Designing a nanobody against a GreA/GreB family elongation factor

The target, a GreA/GreB family elongation factor from Desulfovibrionaceae: MNNAPAITITAQDAERLESLLDSLSPDAFPQLEVLERELERAIIVEPDKIPPTVVTMNSVVRFKLRPSGAVHRLKLVYPRHSAAEGETVSILAPVGSALLGLAEGDEITWPNASGGTLQLVVDHIEYQPERSGNFEL

The starting nanobody (VHH): EVQLQASGGGLVQAGGSLRLSCAASRSINIYNSFGWYRQAPGKQRELVASISGSDTTKYPDSVKGRFAISRDNAENTVYLQMNSLKPEDTAVYYCNTLNLFRGLFWGQGTQVTVSS

This is the structural model for those sequences.
Amino acid sequence: MNNAPAITITAQDAERLESLLDSLSPDAFPQLEVLERELERAIIVEPDKIPPTVVTMNSVVRFKLRPSGAVHRLKLVYPRHSAAEGETVSILAPVGSALLGLAEGDEITWPNASGGTLQLVVDHIEYQPERSGNFEL
Amino acid sequence: EVQLQASGGGLVQAGGSLRLSCAASRSINIYNSFGWYRQAPGKQRELVASISGSDTTKYPDSVKGRFAISRDNAENTVYLQMNSLKPEDTAVYYCNTLNLFRGLFWGQGTQVTVSS
Repeated sequence: MNNAPAITITAQDAERLESLLDSLSPDAFPQLEVLERELERAIIVEPDKIPPTVVTMNSVVRFKLRPSGAVHRLKLVYPRHSAAEGETVSILAPVGSALLGLAEGDEITWPNASGGTLQLVVDHIEYQPERSGNFEL
Repeated sequence: EVQLQASGGGLVQAGGSLRLSCAASRSINIYNSFGWYRQAPGKQRELVASISGSDTTKYPDSVKGRFAISRDNAENTVYLQMNSLKPEDTAVYYCNTLNLFRGLFWGQGTQVTVSS
């Protein structure tokens, strides 16, 4: 269940994500239906118009999970760019799907395929490609 | 990335018991949930047990009371205890894990055959 306002995403990320999700089998990605719905209702902007405080693909984000309170700092990536443990989070993982389009300070409850929900809070976006002028990622 | 090795299947008489094991190639932690699934010939794969990172378990009615999932984080292993087995429990059994940061990974299947 998603009671949050529509997320904002770049046109580039929307196009790439649509292509990626179209390539997946229905049961390969537990969050597929939820992510597709978020993308359908998203506010799409050109990359140079995305607010600098919004999580985009390839952003480095510091966030906190609840109820554990654990703090994480990870780069949100497409699956082909997943790296060693502790460096990246895939858009196809539950945490990755939940992070896309959130702004600094946002809290969100995101459906978890295992029957629960993720609760996370974005503390800070340490790097956003668009904010740094990198539109080719 | 995460490799899962399911084992412990075999042939058992109706009313008997088996214990399946699912060994993970990486440390398992509170961010991993696990599931056991089965698929009989000509049927769709179905969940038979799940366990969350906080050890909450779930079972469908068809196996509730007979099957028990557990995890041993020190051994990086998840178990499925199957009691009071019936011929309709015959299937290939699979385990999977969903990690909040790494995604979904499946193990290879192990055959369970329950004879009448």

The target site includes a hydrophobic patch formed by strand residues Phe63, Leu65, Leu74 and Leu118 and helical Pro94 and Val95, along with His72 and loops bearing Phe29, Pro30, Ala113 and Ser114. Numbering is sequential along each chain, not an antibody scheme. All structures and outcomes here are computed, not measured.

Each mutant is built from, and compared with, the working design, the best so far. Edited residues belong to the binder, and the partners they touch to the target.

1. Problem: In CDR1, Tyr31 hydrogen-bonds to and rests against target His72, while Ser33 grazes Ser114. CDR2's Lys58 brushes Ser114 and Gly115. What do Tyr31Arg, Ser33Tyr and Lys58Thr do together? Solution: Predicted affinity falls, and no reliable pose emerges. Losing the ring against His72 may matter, but the edits cannot be separated.

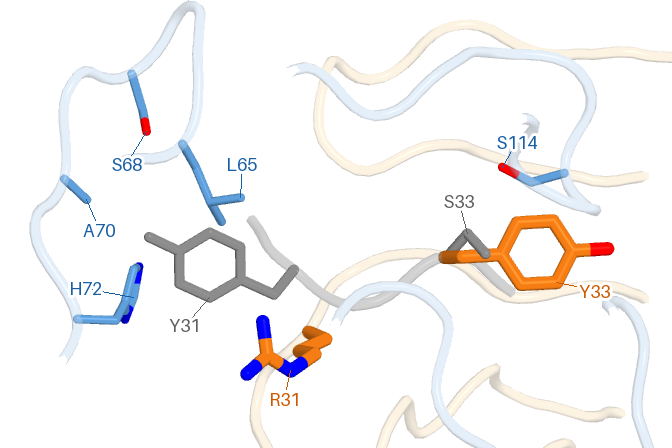
Tyr31Arg and Ser33Tyr overlaid on the earlier pose near target His72 and Ser114, with old side chains gray, new ones orange and target residues blue. Dashes in these pictures mark polar contacts in a single prediction; only those that persist from model to model count as bonds in the text.

2. Problem: Gly103 in CDR3 lightly touches target Ala93. How does Gly103Ile fare? Solution: The calculation disfavors it and cannot place the binder with confidence. A branched side chain may crowd the loop or restrict a backbone shape that glycine allows.

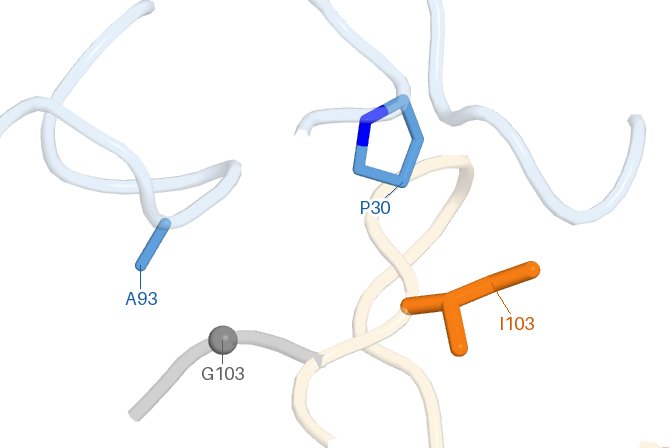
Gly103Ile overlaid on the earlier pose, with target Pro30 and Ala93.

3. Problem: In CDR3, Asn99 skims target Ala93 and Pro94. Leu100 lies against Pro94 and Leu118, its backbone hydrogen-bonded to Val95's. Phe101 nestles among Phe63, Leu65, His72, Leu74 and Val95. What follows from Asn99Ala, Leu100Phe and Phe101Tyr? Solution: The set is predicted to weaken binding. The pose is uncertain, though extra bulk and a hydroxyl could both suit this hydrophobic patch poorly.

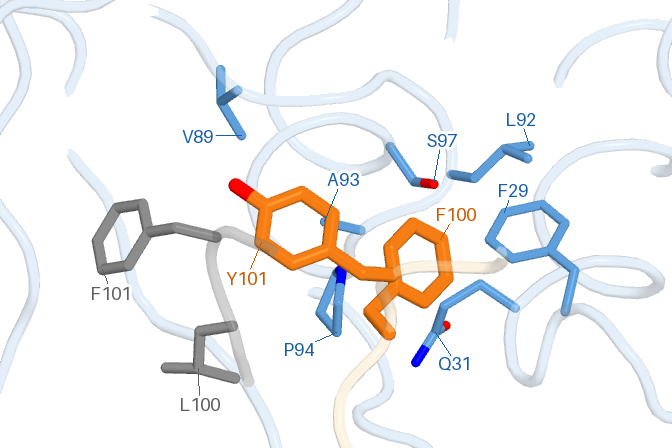
Leu100Phe and Phe101Tyr on the earlier pose, near target Val89, Ala93 and Pro94.

4. Problem: Leu98 in CDR3 sits against target Pro30 and Pro94. What does Leu98Thr do? Solution: It is expected to reduce affinity, and its contacts are unresolved. Shorter, more polar threonine probably covers the proline rings less well.

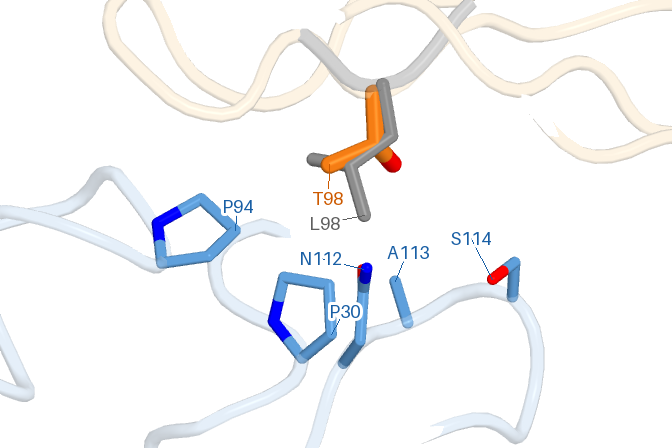
Leu98Thr with target Pro30 and Pro94.

5. Problem: Gly103 makes only glancing contact with target Ala93. What about Gly103Val? Solution: Predicted affinity falls, with no dependable pose. Valine is smaller than isoleucine but also branches next to the backbone, so the loop may need glycine's flexibility or small size.

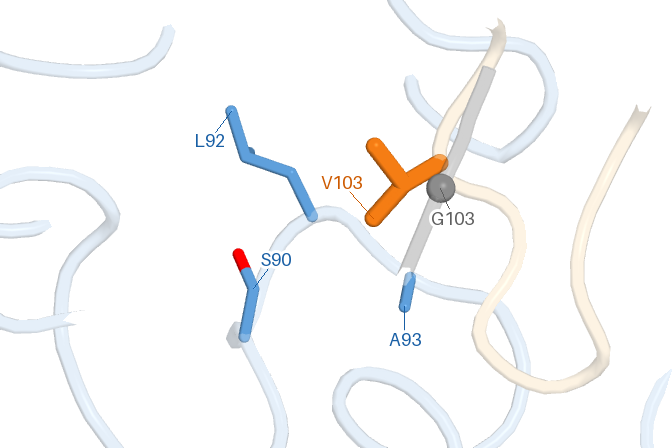
Gly103Val on the earlier pose, beside target Ser90, Leu92 and Ala93.

6. Problem: Leu100 contacts target Pro94 and Leu118 and shares a backbone hydrogen bond with Val95. How does Leu100Phe fare alone? Solution: It is disfavored by the calculation, which settles on no clear arrangement. Both side chains are hydrophobic, so shape is the likely difficulty.

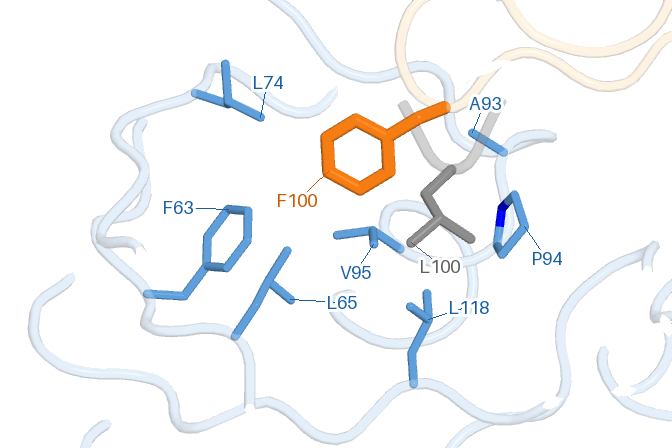
Leu100Phe among target Pro94, Val95 and Leu118.

7. Problem: Ser54 and Asp55 in CDR2 lack steady target contacts, while CDR3's Leu104 leans on Pro30. What comes of Ser54Gly, Asp55Gly and Leu104Ser? Solution: Binding is predicted to weaken, and the binder's placement is unclear. Lost hydrophobic contact or a floppier CDR2 could be responsible.

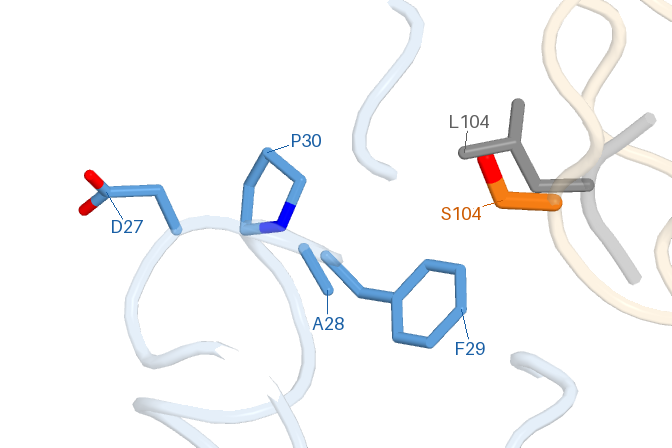
Leu104Ser beside target Phe29 and Pro30.

8. Problem: Ser33 only grazes target Ser114. What does Ser33Asp do? Solution: Predicted affinity rises, and this mutant becomes the working design. Asp33 hydrogen-bonds to Ser114, probably because its carboxylate reaches farther than serine and is a good acceptor for this polar loop residue.

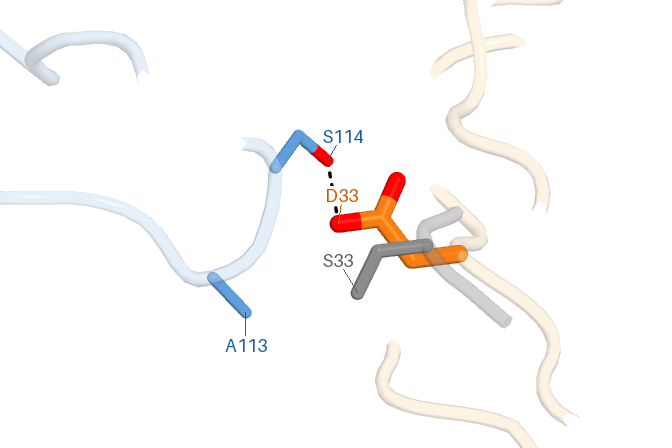
Ser33Asp with target Ala113 and Ser114.

9. Problem: In the working design, Leu104 now rests on target Phe29. How does Leu104His fare? Solution: Predicted affinity falls sharply, leaving no trustworthy pose. The more polar imidazole is probably a poor substitute for leucine against the phenyl ring.

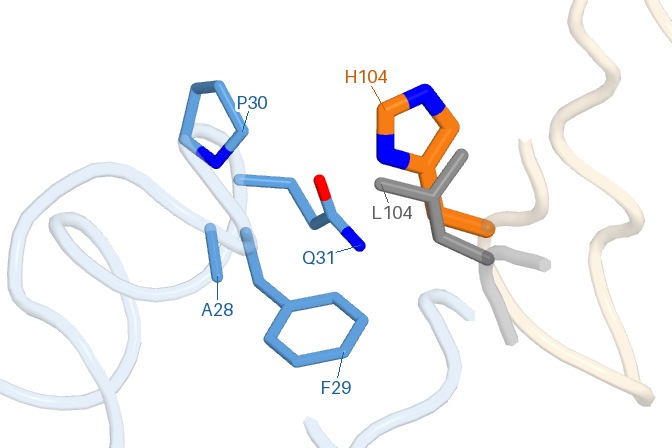
Leu104His near target Phe29, Pro30 and Gln31.

10. Problem: Leu98 still spans target Pro30 and Pro94. What follows from Leu98Ala? Solution: The calculation strongly disfavors it. New contacts cannot be assigned, but a methyl group seems too short to bridge the prolines.

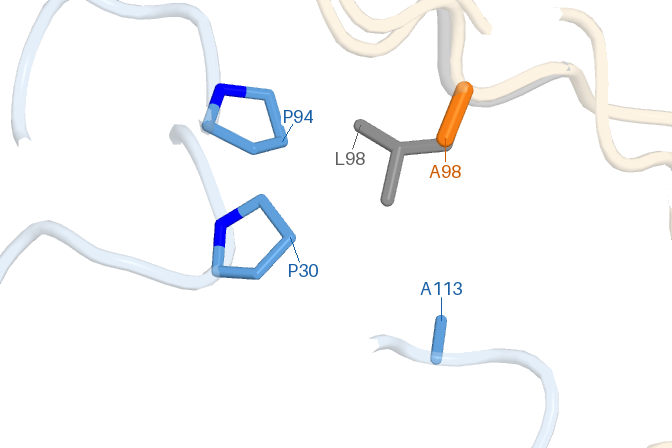
Leu98Ala on the earlier pose, with target Pro30, Pro94 and Ala113.

11. Problem: Tyr31 lies against target His72. What is the effect of Tyr31Trp? Solution: It is expected to reduce affinity greatly, and the complex is poorly defined. Aromatic character alone appears insufficient: the indole may be too large, or tyrosine's hydroxyl may matter.

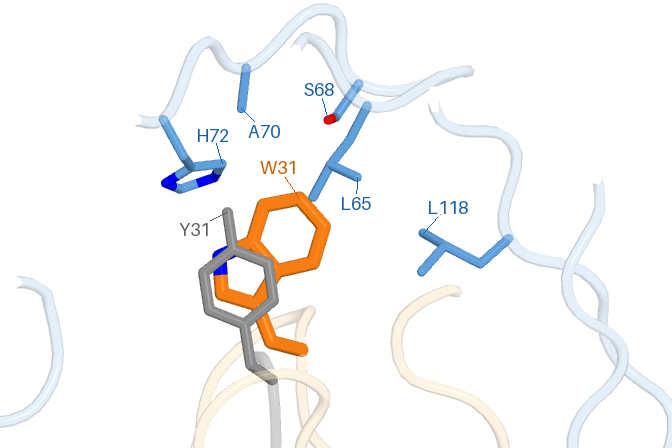
Tyr31Trp near target Leu65, Ala70 and His72.

12. Problem: Ser52 in CDR2 brushes target Ser114. What happens with Ser52Tyr? Solution: It is predicted to weaken binding severely, with no convincing pose. There may be no room for a ring so near the target loop.

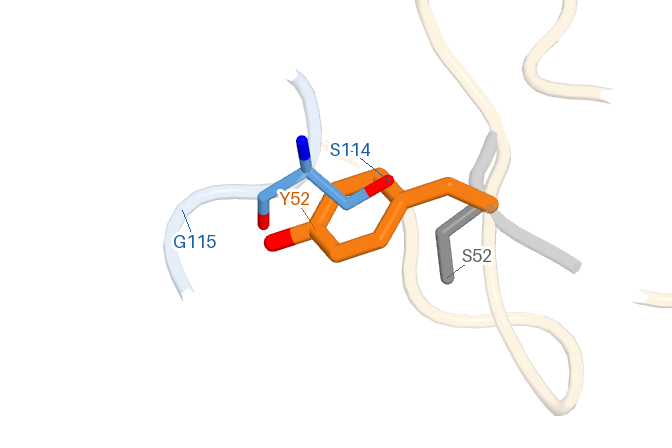
Ser52Tyr on the earlier pose, beside target Ser114 and Gly115.

13. Problem: Ser50 and Thr56 in CDR2 have no lasting target contact, and Leu104 meets Phe29. How do Ser50Arg, Thr56Ser and Leu104His fare? Solution: Predicted affinity falls. Leu104His is the likely cause, although the drop is milder than with that edit alone, which the unresolved contacts cannot explain.

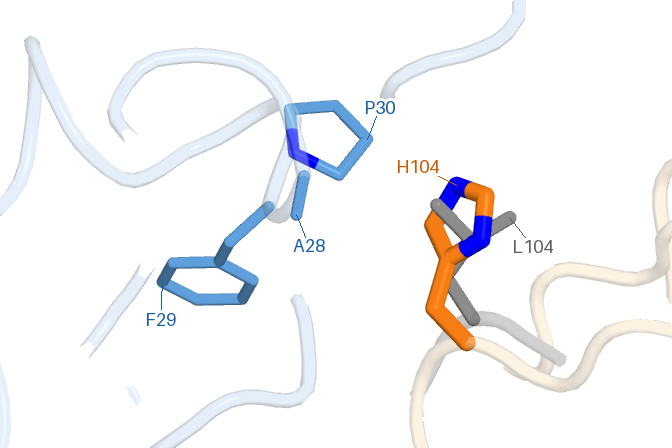
Leu104His with target Ala28, Phe29 and Pro30.

14. Problem: Leu98 touches target Pro30 and Pro94. What does Leu98Phe do? Solution: It is heavily disfavored by the calculation and cannot be placed reliably. Taken with threonine and alanine, this suggests that the prolines select for leucine's size and shape.

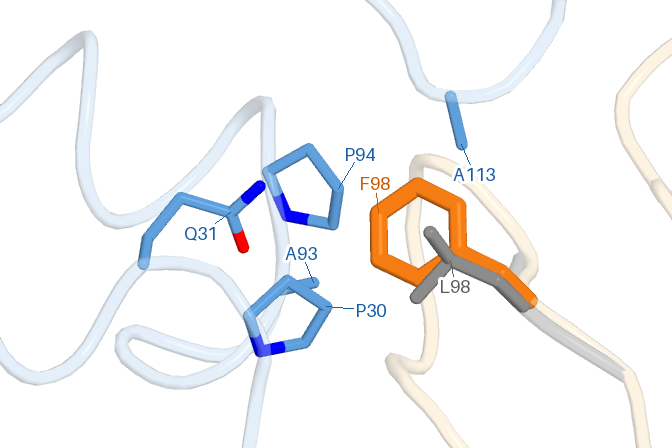
Leu98Phe on the earlier pose, near target Pro30, Ala93 and Pro94.

15. Problem: CDR1's Phe34 has no steady target partner, Leu98 contacts Pro30 and Pro94, and Leu104 contacts Phe29. What comes of Phe34Asn, Leu98Thr and Leu104His? Solution: Predicted affinity falls steeply, and the pose is doubtful. Both leucine edits were disfavored singly, so the part played by Phe34Asn is unknown.

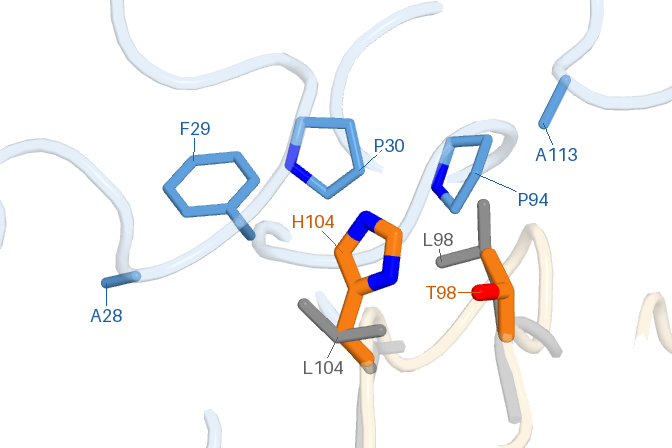
Leu104His and Leu98Thr on the earlier pose, with target Phe29, Pro30 and Pro94.

16. Problem: Ser50 and Ser54 make no consistent target contact, while Leu104 sits on Phe29. What follows from Ser50Arg, Ser54Gly and Leu104His? Solution: Together they are expected to reduce affinity markedly, and no firm pose results. Replacing Leu104 could again be enough to account for it.

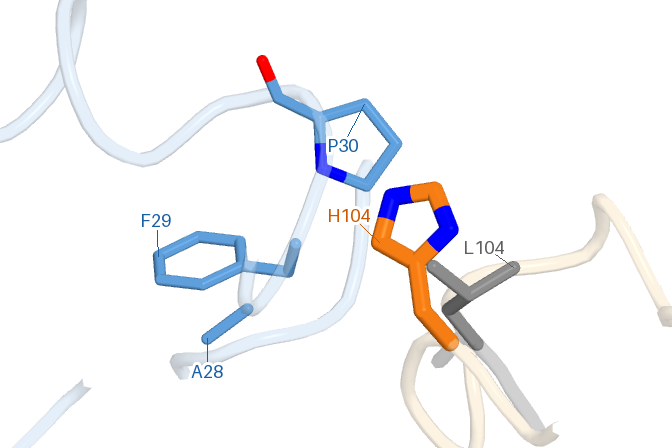
Leu104His on the earlier pose, beside target Ala28, Phe29 and Pro30.

17. Problem: CDR1's Ile30 and CDR2's Ser54 and Asp55 all lack steady target contacts. What do Ile30Glu, Ser54Asp and Asp55Gly do? Solution: They are predicted to strengthen binding greatly, and all join the working design. Asp54 hydrogen-bonds to target Ser114, and the binder's unedited Lys58 gains a hydrogen bond to the backbone of Ala113. Glu30 and Gly55 find no regular partner. Moving the carboxylate from position 55 to 54 plausibly seats CDR2 better, but no edit is isolated.

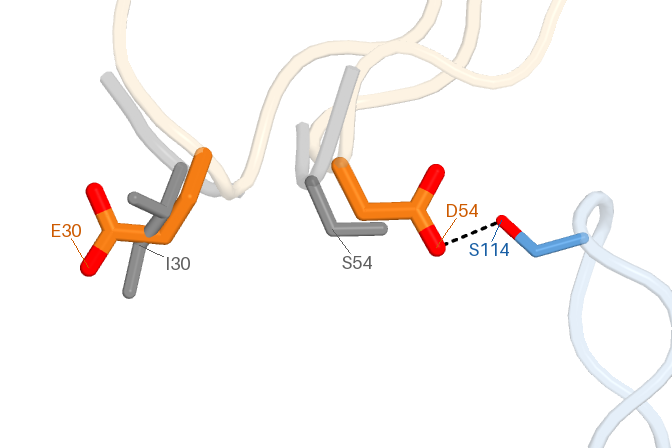
Ser54Asp and Ile30Glu, with target Ser114.

The best design overall is mutant 17, carrying Ile30Glu, Ser33Asp, Ser54Asp and Asp55Gly: EVQLQASGGGLVQAGGSLRLSCAASRSINEYNDFGWYRQAPGKQRELVASISGDGTTKYPDSVKGRFAISRDNAENTVYLQMNSLKPEDTAVYYCNTLNLFRGLFWGQGTQVTVSS

Its predicted affinity is far above that of the start, and its modelled interface is moderately confident.

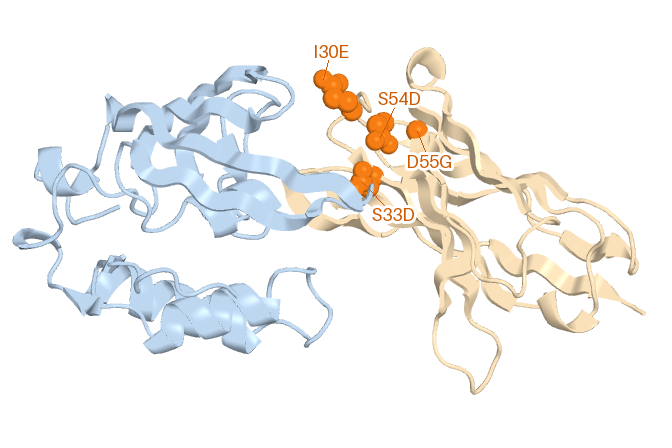
The whole final complex, with the target pale blue, the binder pale orange and side chains that differ from the start as orange spheres.

Against this target, the predictions favor a closely fitted hydrophobic CDR3. Binder Leu98 covers target Pro30 and Pro94, Leu100 meets Pro94 and Leu118, and Leu104 rests on Phe29. Binder Phe101 sits among target Phe63, Leu65, His72, Leu74, Val89 and Val95. Backbone hydrogen bonds join Leu100 to target Val95 and Phe101 to target Ser90. In CDR1, Tyr31 both contacts and hydrogen-bonds to target His72, and Asn29 bonds to target Glu85.

Around target Ser114, they favor small polar or acidic side chains. Binder Ser52 and Asp54 hydrogen-bond to it and Thr56 lies against it, while the longer Lys58 reaches the backbone of target Ala113. Aspartate at binder position 33 is favored as a single edit, although its bond to Ser114 is not among the final contacts.

The predictions argue against shrinking or enlarging Leu98, phenylalanine at 100, branched residues at 103, polar residues at 104, tryptophan at 31 and tyrosine at 52. They favor keeping the hydrophobic contacts as they are and adding hydrogen bonds at the target's Ala113–Ser114 loop.